Two edits to a nanobody against thioredoxin-dependent peroxiredoxin

The target is thioredoxin-dependent peroxiredoxin, and the binder is a nanobody; residues in each are numbered sequentially along the chain shown.

Target sequence: MATTNSTKTRELLPIGTQAPDFTLNSTPDQKISLSDFRGRPVVLVFYPADWSPVCGDQVALYNEMHDEFAETNAQVIGISVDGVWCHLAFAKDRNLHFPLLADFEPKGEVSKKYGAYHDDVGESSRSLFVLDAAGVVRWSLLSPDGVNPGAAGILKVLDALSPEQRGSAAAGRAS

Starting binder sequence: DVQLQASGGGSVQAGGSLRLSCVASQNTANAIALGWYRQVPGSQRERVALIHKGFDYYAGSVEGRFTISRDNAKNSIYLQMNNLKPEDSAVYYCRASYSSIYWGQGTQVTVSS

Structure prediction before any mutation:
Amino acid sequence: MATTNSTKTRELLPIGTQAPDFTLNSTPDQKISLSDFRGRPVVLVFYPADWSPVCGDQVALYNEMHDEFAETNAQVIGISVDGVWCHLAFAKDRNLHFPLLADFEPKGEVSKKYGAYHDDVGESSRSLFVLDAAGVVRWSLLSPDGVNPGAAGILKVLDALSPEQRGSAAAGRAS
Amino acid sequence: DVQLQASGGGSVQAGGSLRLSCVASQNTANAIALGWYRQVPGSQRERVALIHKGFDYYAGSVEGRFTISRDNAKNSIYLQMNNLKPEDSAVYYCRASYSSIYWGQGTQVTVSS
């Protein structure tokens, strides 16, 4: 029974929250944990489904902008409920420079923890998070239905992060 | 290979205006992104403004004061800088993204109090 609990908690995780860790398949043979990216900012891109037109446009935009995200040492990570083989095909077809993670089983478990799940349709909502190098939520956005949220909000947050919040650049460049 | 020639820098009093120009050797209509960055010696280069196919971007510190634009007929990118402040003093670099990223040589902007 879909209760009201995930969309009563359906507000995205608030700013200042330590983002819950997770481990999800990025390919059929490889898994990624959120905690693997401590030391650098993370942009989490929750989206409804591979191959849909709005999701396709959104991931293409972020893929074109990988250099701009890299300028702040940010890692982009896409998350949807699609299975790993669907993600693999989609990522290869679109030549994506960032991983897509399969929130497949239990379905939408990670999306639900983030408040980024639509119970009515059984898909992740179109939601963005910017996490700092410590994994703390610094910004989030729930996009309206059918609206590509763009990247301006993401860049603004990333560019405003303090050196400490940006993380690992000091460790990698101290030598 | 794409060459970018930046110009229009100079010295100005606080509250003044400058217009930076950048001429590209390749058709700017084909660019994925066009932008202006700035750098103070000893600091990292920071993003000031960007034109992308799907949106424009401005750093919070310049929003409402700076305007990025382009004229594809002249393969040119502009940065109109109004109400300049001493903290805007930097070397300004234009940047164009095609299949690769290309940078101009920079133009110095100095704003005195």

The structures and the binding outcomes described here were all computed rather than measured, so experiments might tell a different story.

The first round's edit was Tyr57 to Trp, in the binder's second CDR. Tyr57 packed against the target's Leu155 and Lys156 and hydrogen-bonded to the target's Asp159. Binding to the target was what was examined for the Trp57 variant, and the predicted result was a large loss relative to the working design. The model gave no trustworthy placement for the new side chain, so its contacts cannot explain the drop. One possibility is size: tryptophan is bulkier than tyrosine and may not have suited the space. The starting design remained the working design.

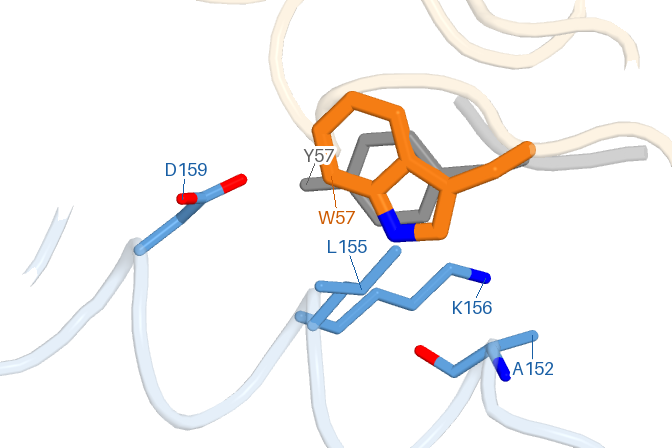
Tyr57 to Trp, with the old side chain in gray, the new one in orange and the target's Ala152, Leu155, Lys156 and Asp159 in blue. The close-ups each come from a single predicted structure, whose polar contacts are dashed; the text follows the consensus of the predictions, so the two can differ.

The second round's edit was Ala33 to Val, in the first CDR. Ala33 had only a slight contact with the target's Glu68, its methyl group being too short to offer much surface. The Val33 form of the binder was predicted to grip the target more tightly. Val33 packed against both Met65 and Glu68 of the target. The likely reason is that valine's larger nonpolar side chain covered more of this surface, with Met65 as a natural hydrophobic partner. Val33 was carried forward into the working design.

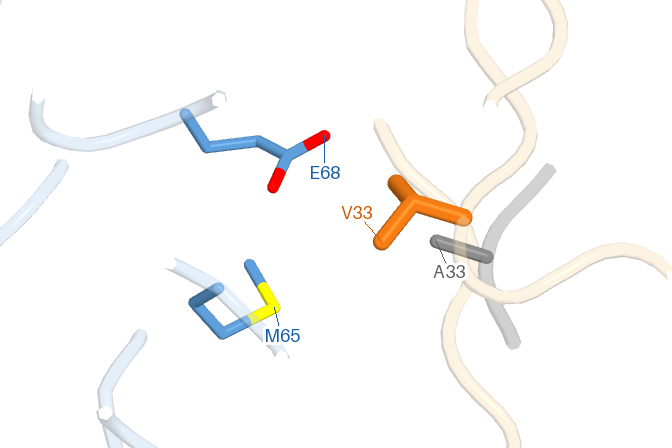
Ala33 to Val, shown with the target's Met65 and Glu68.

The third round's edit was Ser97 to Asp, in the third CDR. Ser97 lay at the edge of the contact, only lightly touching the target's Asp67 and Glu68. By the model's reckoning, Ser97 to Asp appeared to compromise binding severely. The new side chain put a negative charge close to Asp67 and Glu68, which are themselves negative. Repulsion between like charges is the probable cause. The working design kept Ser97.

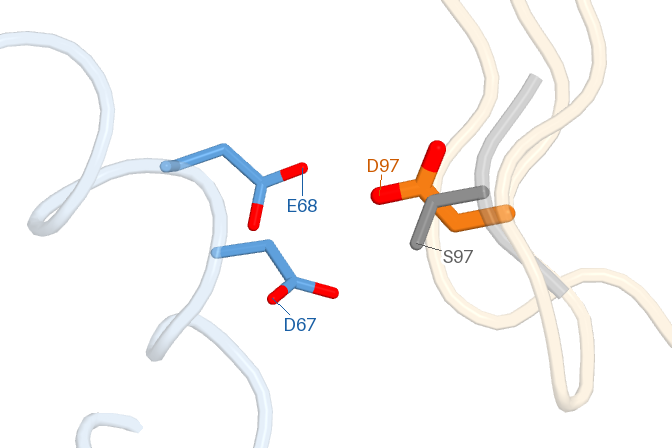
Ser97 to Asp, shown with the target's Asp67 and Glu68.

The fourth round's edit was Leu50 to Asn, at a second-CDR position where leucine made light contact with the target's Met65, Glu68 and Leu155. The predicted affinity of the Asn50 variant, set against the working design, came out far behind. Asn50 had no reliably modelled position, so there were no new contacts to interpret. Asparagine is close to leucine in size but polar, which suggests that the position needs a nonpolar side chain. Still, the light contacts of Leu50 do not by themselves account for so large a loss. Leu50 stayed.

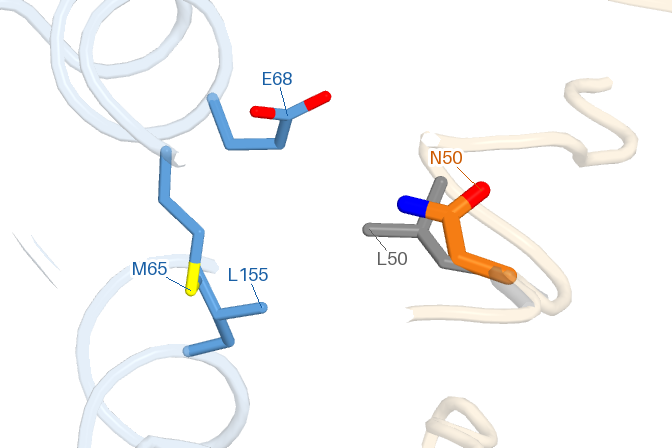
Leu50 to Asn, shown with the target's Met65, Glu68 and Leu155.

The fifth round's edit was Lys53 to Arg, also in the second CDR. Lys53 formed a salt bridge with the target's Glu64. The Arg53 variant was predicted to bind the target about as tightly as the working design. Arg53 formed the same salt bridge with Glu64. Both side chains are long and positively charged, so one probably stood in for the other. With nothing gained, the working design was unchanged.

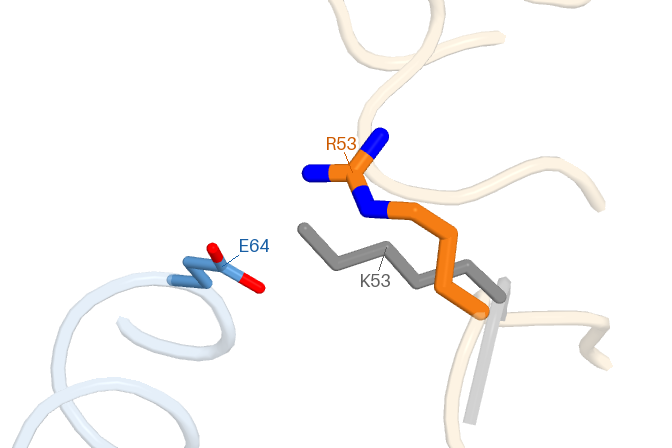
Lys53 to Arg, shown with the target's Glu64.

The sixth round returned to the third CDR with the edit Ser97 to Thr. As before, Ser97 only grazed the target's Asp67 and Glu68. Binding to the target was again what was examined, and the predicted result for the Thr97 variant was parity with the working design. Thr97 made a slight contact with Glu68 alone. Threonine adds one methyl group to serine and carries no charge, so it probably brought neither the repulsion expected of aspartate nor any useful new attraction. Ser97 stayed in the working design.

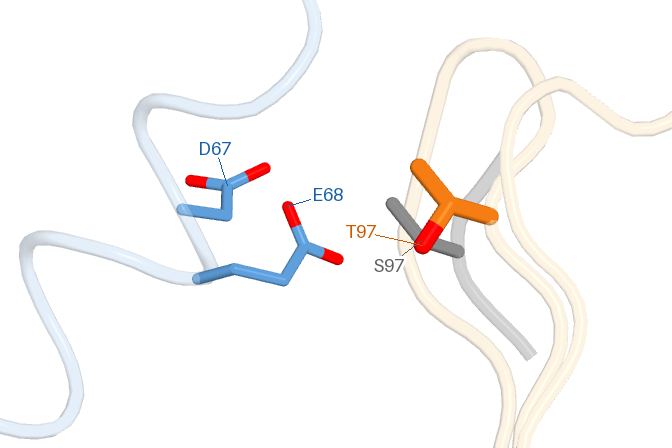
Ser97 to Thr, shown with the target's Asp67 and Glu68.

The seventh round's edit was Asp56 to Glu, in the second CDR. Asp56 had a marginal contact with the target's Ala152. The Glu56 form of the binder was predicted to grip the target just as tightly. Glu56 also met Ala152 only marginally, while the binder's nearby His52 no longer packed against the target's Met65. The edit kept the negative charge and merely lengthened the side chain, at a position that seems to contribute little direct contact either way. Asp56 was retained.

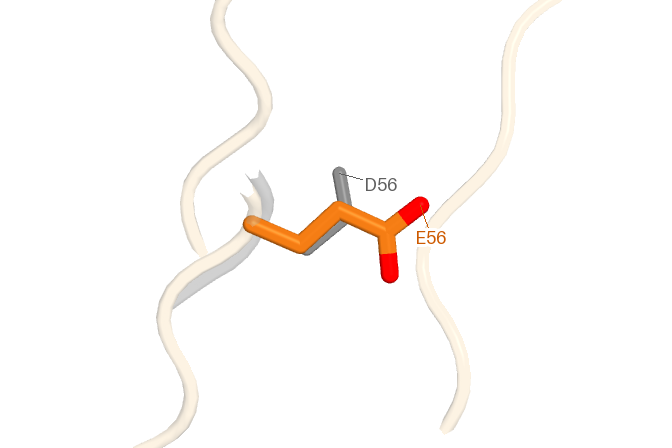
Asp56 to Glu, a position with no target residue close enough to be drawn.

The eighth round's edit was Tyr57 to Leu. In the working design, which now included Val33, Tyr57 packed against the target's Ala152, Leu155 and Lys156 and hydrogen-bonded to Asp159. In the prediction, Tyr57 to Leu appeared to be neutral. Leu57 kept the packing against all three residues but lost the hydrogen bond, since its side chain has no polar group. The nonpolar contact therefore seems to matter more here than the bond to Asp159. As a tie, the edit was not carried forward.

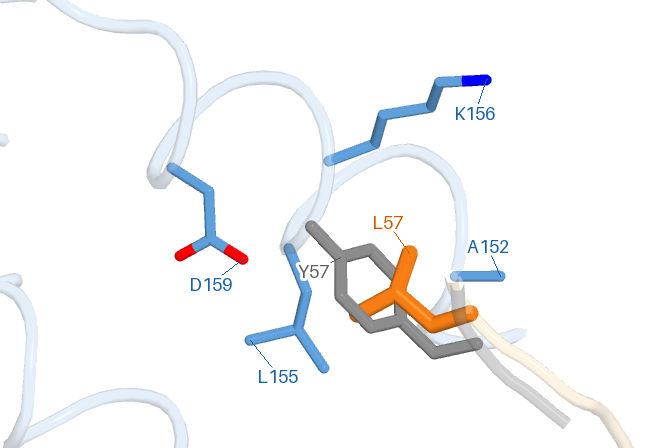
Tyr57 to Leu, shown with the target's Ala152, Leu155, Lys156 and Asp159.

The ninth round's edit was Val33 to Gln, at the first-CDR position that had already changed once. Val33 packed against the target's Met65 and Glu68. The predicted affinity of the Gln33 variant, set against the working design, came out far behind. The side chain of Gln33 hydrogen-bonded to the backbone of the target's Glu64, but the packing against Met65 and Glu68 was gone. A polar side chain is a poor match for Met65, and the new hydrogen bond evidently did not make up for the lost nonpolar contact. Val33 stayed.

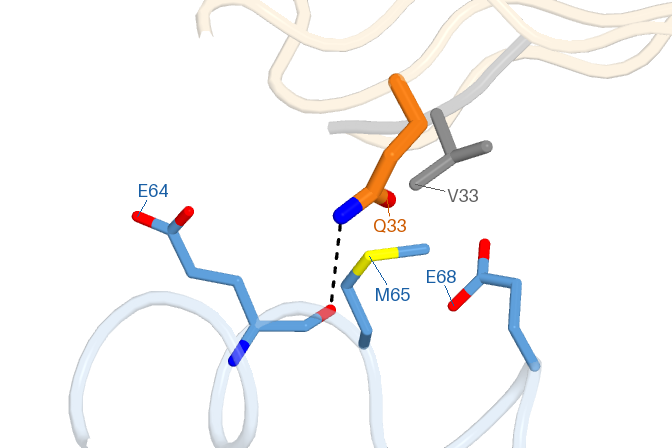
Val33 to Gln, shown with the target's Glu64, Met65 and Glu68.

The tenth round's edit was Lys53 to Ser. Lys53 still held its salt bridge with the target's Glu64. The Ser53 variant was predicted to bind the target about as tightly as the working design. Ser53 had no lasting contact with the target, and the binder's His52 lost its packing against Met65. Serine is short and uncharged, so it could not replace the salt bridge. That the prediction held level suggests this charge pair adds little to binding, perhaps because it is exposed to water. Lys53 was kept.

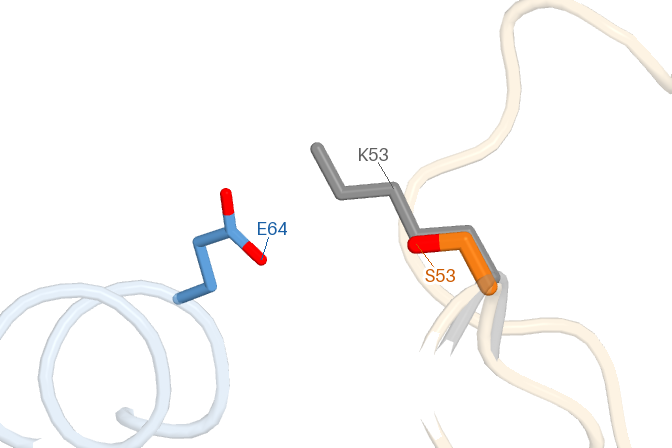
Lys53 to Ser, shown with the target's Glu64.

The eleventh round's edit was Leu50 to Gly. Leu50 made its light contacts with the target's Met65, Glu68 and Leu155. Binding to the target was what was examined for the Gly50 variant, and the predicted result was a large loss relative to the working design. Gly50 had no stable contact with the target, although the binder's Lys53 gained some packing against Glu64. Glycine removes the side chain altogether, and asparagine had made it polar; both fared far worse. The shared inference is that a sizeable nonpolar side chain is needed here, though the few direct contacts leave the scale of the loss unexplained. Leu50 remained.

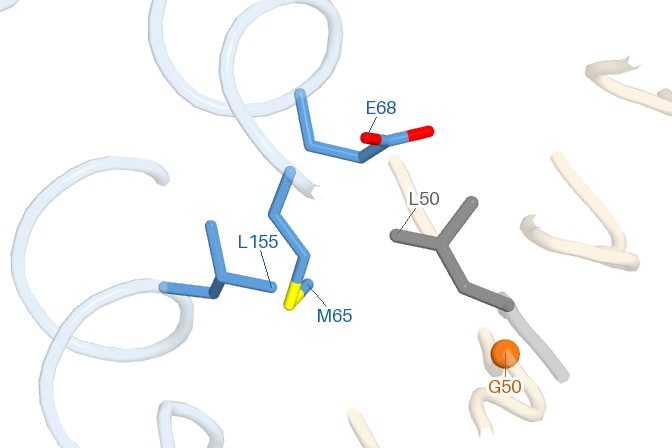
Leu50 to Gly, shown with the target's Met65, Glu68 and Leu155.

The twelfth round's edit was Tyr57 to Ala. Tyr57 packed against the target's Ala152, Leu155 and Lys156 and hydrogen-bonded to Asp159. The Ala57 form of the binder was predicted to grip the target less tightly. Ala57 kept just a slight contact with Ala152. Elsewhere, the binder's Tyr37 lost its hydrogen bond to the target's Glu71, and Arg47 lost its salt bridge with the same residue, while Ser97 gained a hydrogen bond to Glu68. Because leucine had held level without the hydrogen bond to Asp159, the likeliest fault of alanine is its small size, which left Leu155 and Lys156 uncovered. Tyr57 stayed.

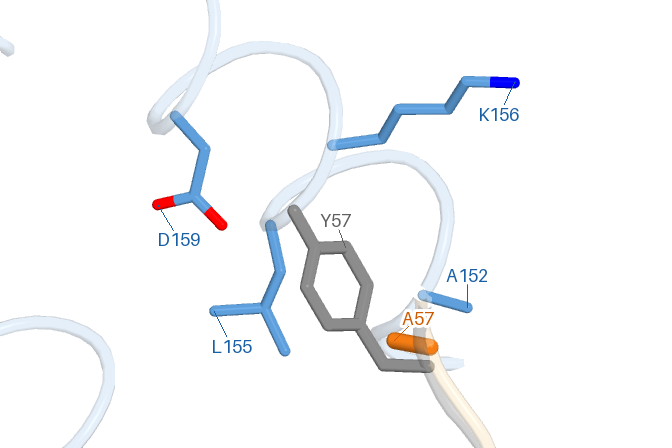
Tyr57 to Ala, shown with the target's Ala152, Leu155, Lys156 and Asp159.

The thirteenth round's edit was Arg95 to Asn, in the third CDR. Arg95 formed salt bridges with the target's Glu68 and Glu71. According to the model, Arg95 to Asn appeared to compromise binding. Asn95 made only a slight contact with Glu68. Neighbouring binder residues regrouped around the gap: Arg45 formed a salt bridge with Glu71, Arg47 exchanged its salt bridge with Glu71 for one with Glu68, and Tyr37 moved its hydrogen bond from Glu71 to Glu68. The probable reason for the loss is that asparagine is shorter and uncharged, and the regrouping did not fully replace a positive charge facing two glutamates. Arg95 was retained.

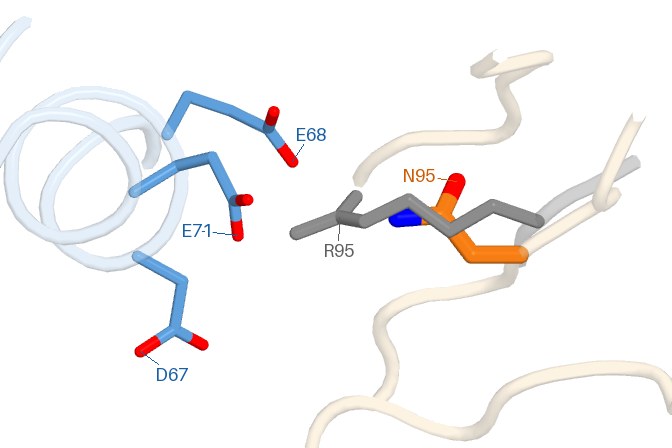
Arg95 to Asn, shown with the target's Asp67, Glu68 and Glu71.

The fourteenth round's edit was Ser97 to Arg. Ser97 still had only its light contact with the target's Asp67 and Glu68. The predicted affinity of the Arg97 variant, set against the working design, came out ahead. Arg97 formed salt bridges with Asp67 and Glu68, packed against both, and hydrogen-bonded through its side chain to the backbone of Glu64. The binder's Ile101 lost its packing against Asp67. A long, positively charged side chain suits this acidic patch, the reverse of the aspartate case. Arg97 was carried forward, joining Val33 in the working design.

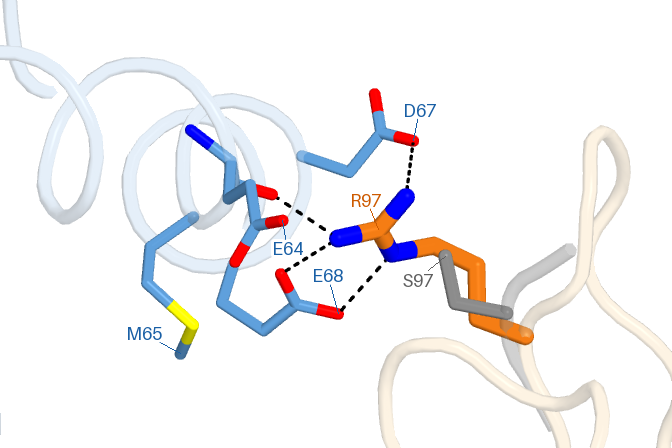
Ser97 to Arg, shown with the target's Glu64, Met65, Asp67 and Glu68.

The fifteenth round's edit was Arg97 to Gly, at the position just changed. Arg97 held the salt bridges with the target's Asp67 and Glu68, the packing against them and the hydrogen bond to the backbone of Glu64. The Gly97 variant was predicted to bind the target far less tightly than the working design. Gly97 made no lasting contact with the target. The binder's Arg47 gained packing against Glu68 and His52 gained packing against Leu61, but these did not compensate. With no side chain, glycine probably gave up everything arginine had supplied. Arg97 stayed.

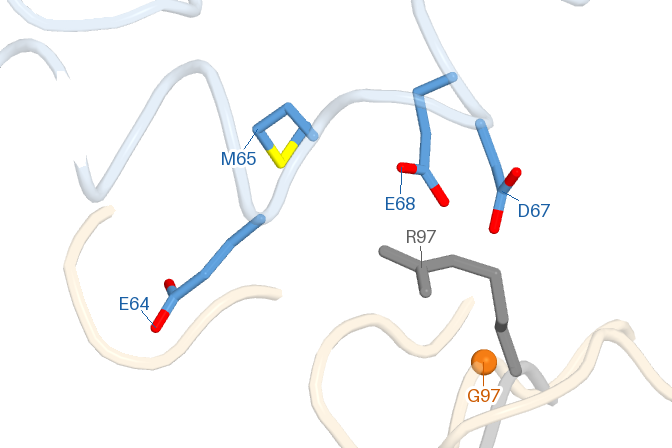
Arg97 to Gly, shown with the target's Glu64, Met65, Asp67 and Glu68.

The sixteenth round's edit was Lys53 to Pro. With Arg97 in place, Lys53 had just a slight contact with the target's Glu64. Binding to the target was what was examined for the Pro53 variant, and the predicted result was parity with the working design. Pro53 had no stable contact with the target, and His52 lost its packing against Met65. Proline has no charge to offer Glu64, yet the prediction did not suffer, in keeping with the results for arginine and serine. Lys53 was kept.

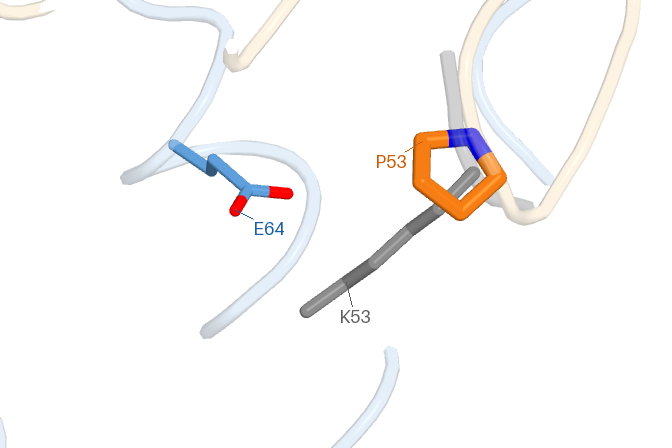
Lys53 to Pro, shown with the target's Glu64.

The seventeenth round's edit was Arg97 to His. Arg97 held its salt bridges and packing with the target's Asp67 and Glu68, along with the hydrogen bond to the backbone of Glu64. The His97 form of the binder was predicted to grip the target just as tightly. His97 hydrogen-bonded to Asp67 and Glu68 and packed against both, though the salt bridges and the bond to Glu64 were gone. The binder's His52 shifted its packing from Met65 to Leu61. Histidine is polar and large enough to reach both acidic residues, which may be why it served as well. Arg97 stayed in the working design.

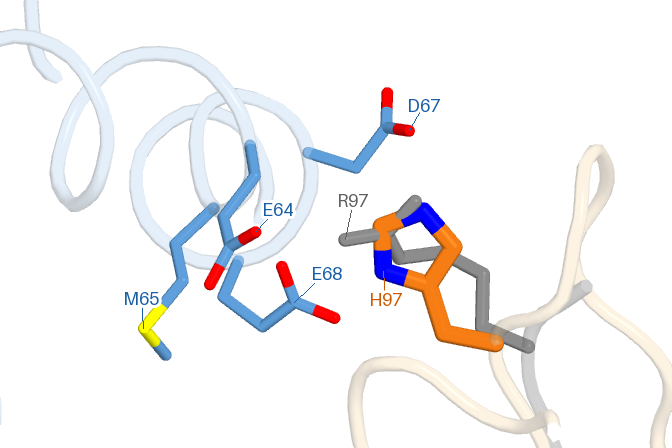
Arg97 to His, shown with the target's Glu64, Met65, Asp67 and Glu68.

The eighteenth round's edit was Tyr57 to Trp, the substitution of the first round, now made alongside Val33 and Arg97. Tyr57 packed against the target's Ala152, Leu155 and Lys156 and hydrogen-bonded to Asp159. In the model's estimate, Tyr57 to Trp appeared to compromise binding, though less drastically than in the first round. This time Trp57 was placed with contacts: it packed against Ala152, Leu155, Lys156 and Asp159, and its side chain hydrogen-bonded to the backbone of Ala152. The binder's Arg47 lost its packing against Asp159. More contact did not bring a better prediction, so the bulk of tryptophan again seems the likeliest problem. Tyr57 was retained.

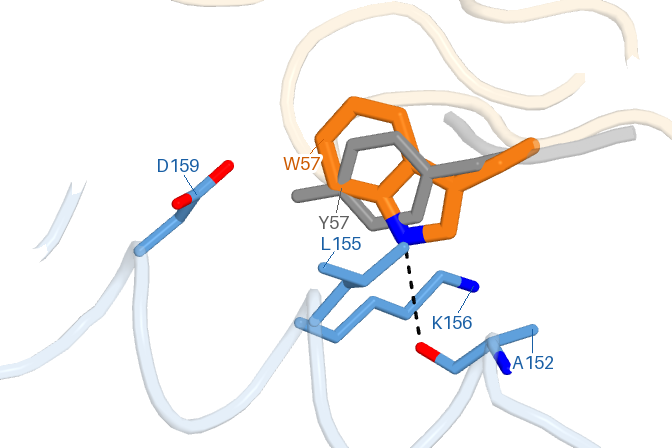
Tyr57 to Trp in the later working design, shown with the target's Ala152, Leu155, Lys156 and Asp159.

The best design overall was therefore the starting nanobody with two edits, Ala33 to Val and Ser97 to Arg. It was predicted to bind far better than the starting design.

Final binder sequence: DVQLQASGGGSVQAGGSLRLSCVASQNTANAIVLGWYRQVPGSQRERVALIHKGFDYYAGSVEGRFTISRDNAKNSIYLQMNNLKPEDSAVYYCRARYSSIYWGQGTQVTVSS

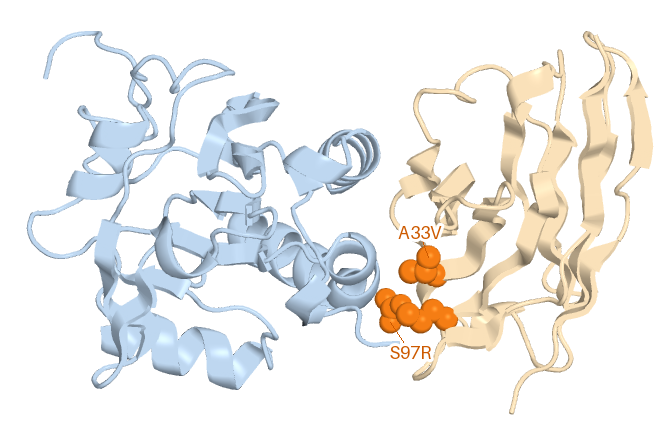
The whole final complex, with the target in pale blue, the binder in pale orange and the changed side chains, Val33 and Arg97, as orange spheres.

Taken together, the predictions favor a binder that meets this target's helical surface with positive charge on its acidic side and nonpolar side chains on its greasy side. The acidic side includes the target's Glu64, Asp67, Glu68 and Glu71. Position 95 of the binder favors arginine there, since asparagine cost binding. Position 97 favors arginine or histidine, which can engage Asp67 and Glu68; serine and threonine were weaker choices, and aspartate and glycine are the ones to avoid. Charge is not helpful everywhere, however: at position 53, lysine, arginine, serine and proline were all predicted to do about equally well, which leaves that position free for other purposes.

On the nonpolar side, position 33 favors valine against the target's Met65, with alanine too small and glutamine too polar. Position 50 favors leucine, and both asparagine and glycine should be avoided, although the reason for such large losses remains uncertain. Position 57 favors a mid-sized side chain that covers Ala152, Leu155 and Lys156: tyrosine and leucine were level, alanine was too small and tryptophan was apparently too large. Position 56 tolerated glutamate in place of aspartate. Phe55, which packs among Leu61, Met65, Ala151, Ala152 and Leu155, and Tyr37, Arg47 and Glu63, which make polar or charged contacts, also belong to the modelled interface. None of these four was varied, so their importance is suggested by their contacts alone.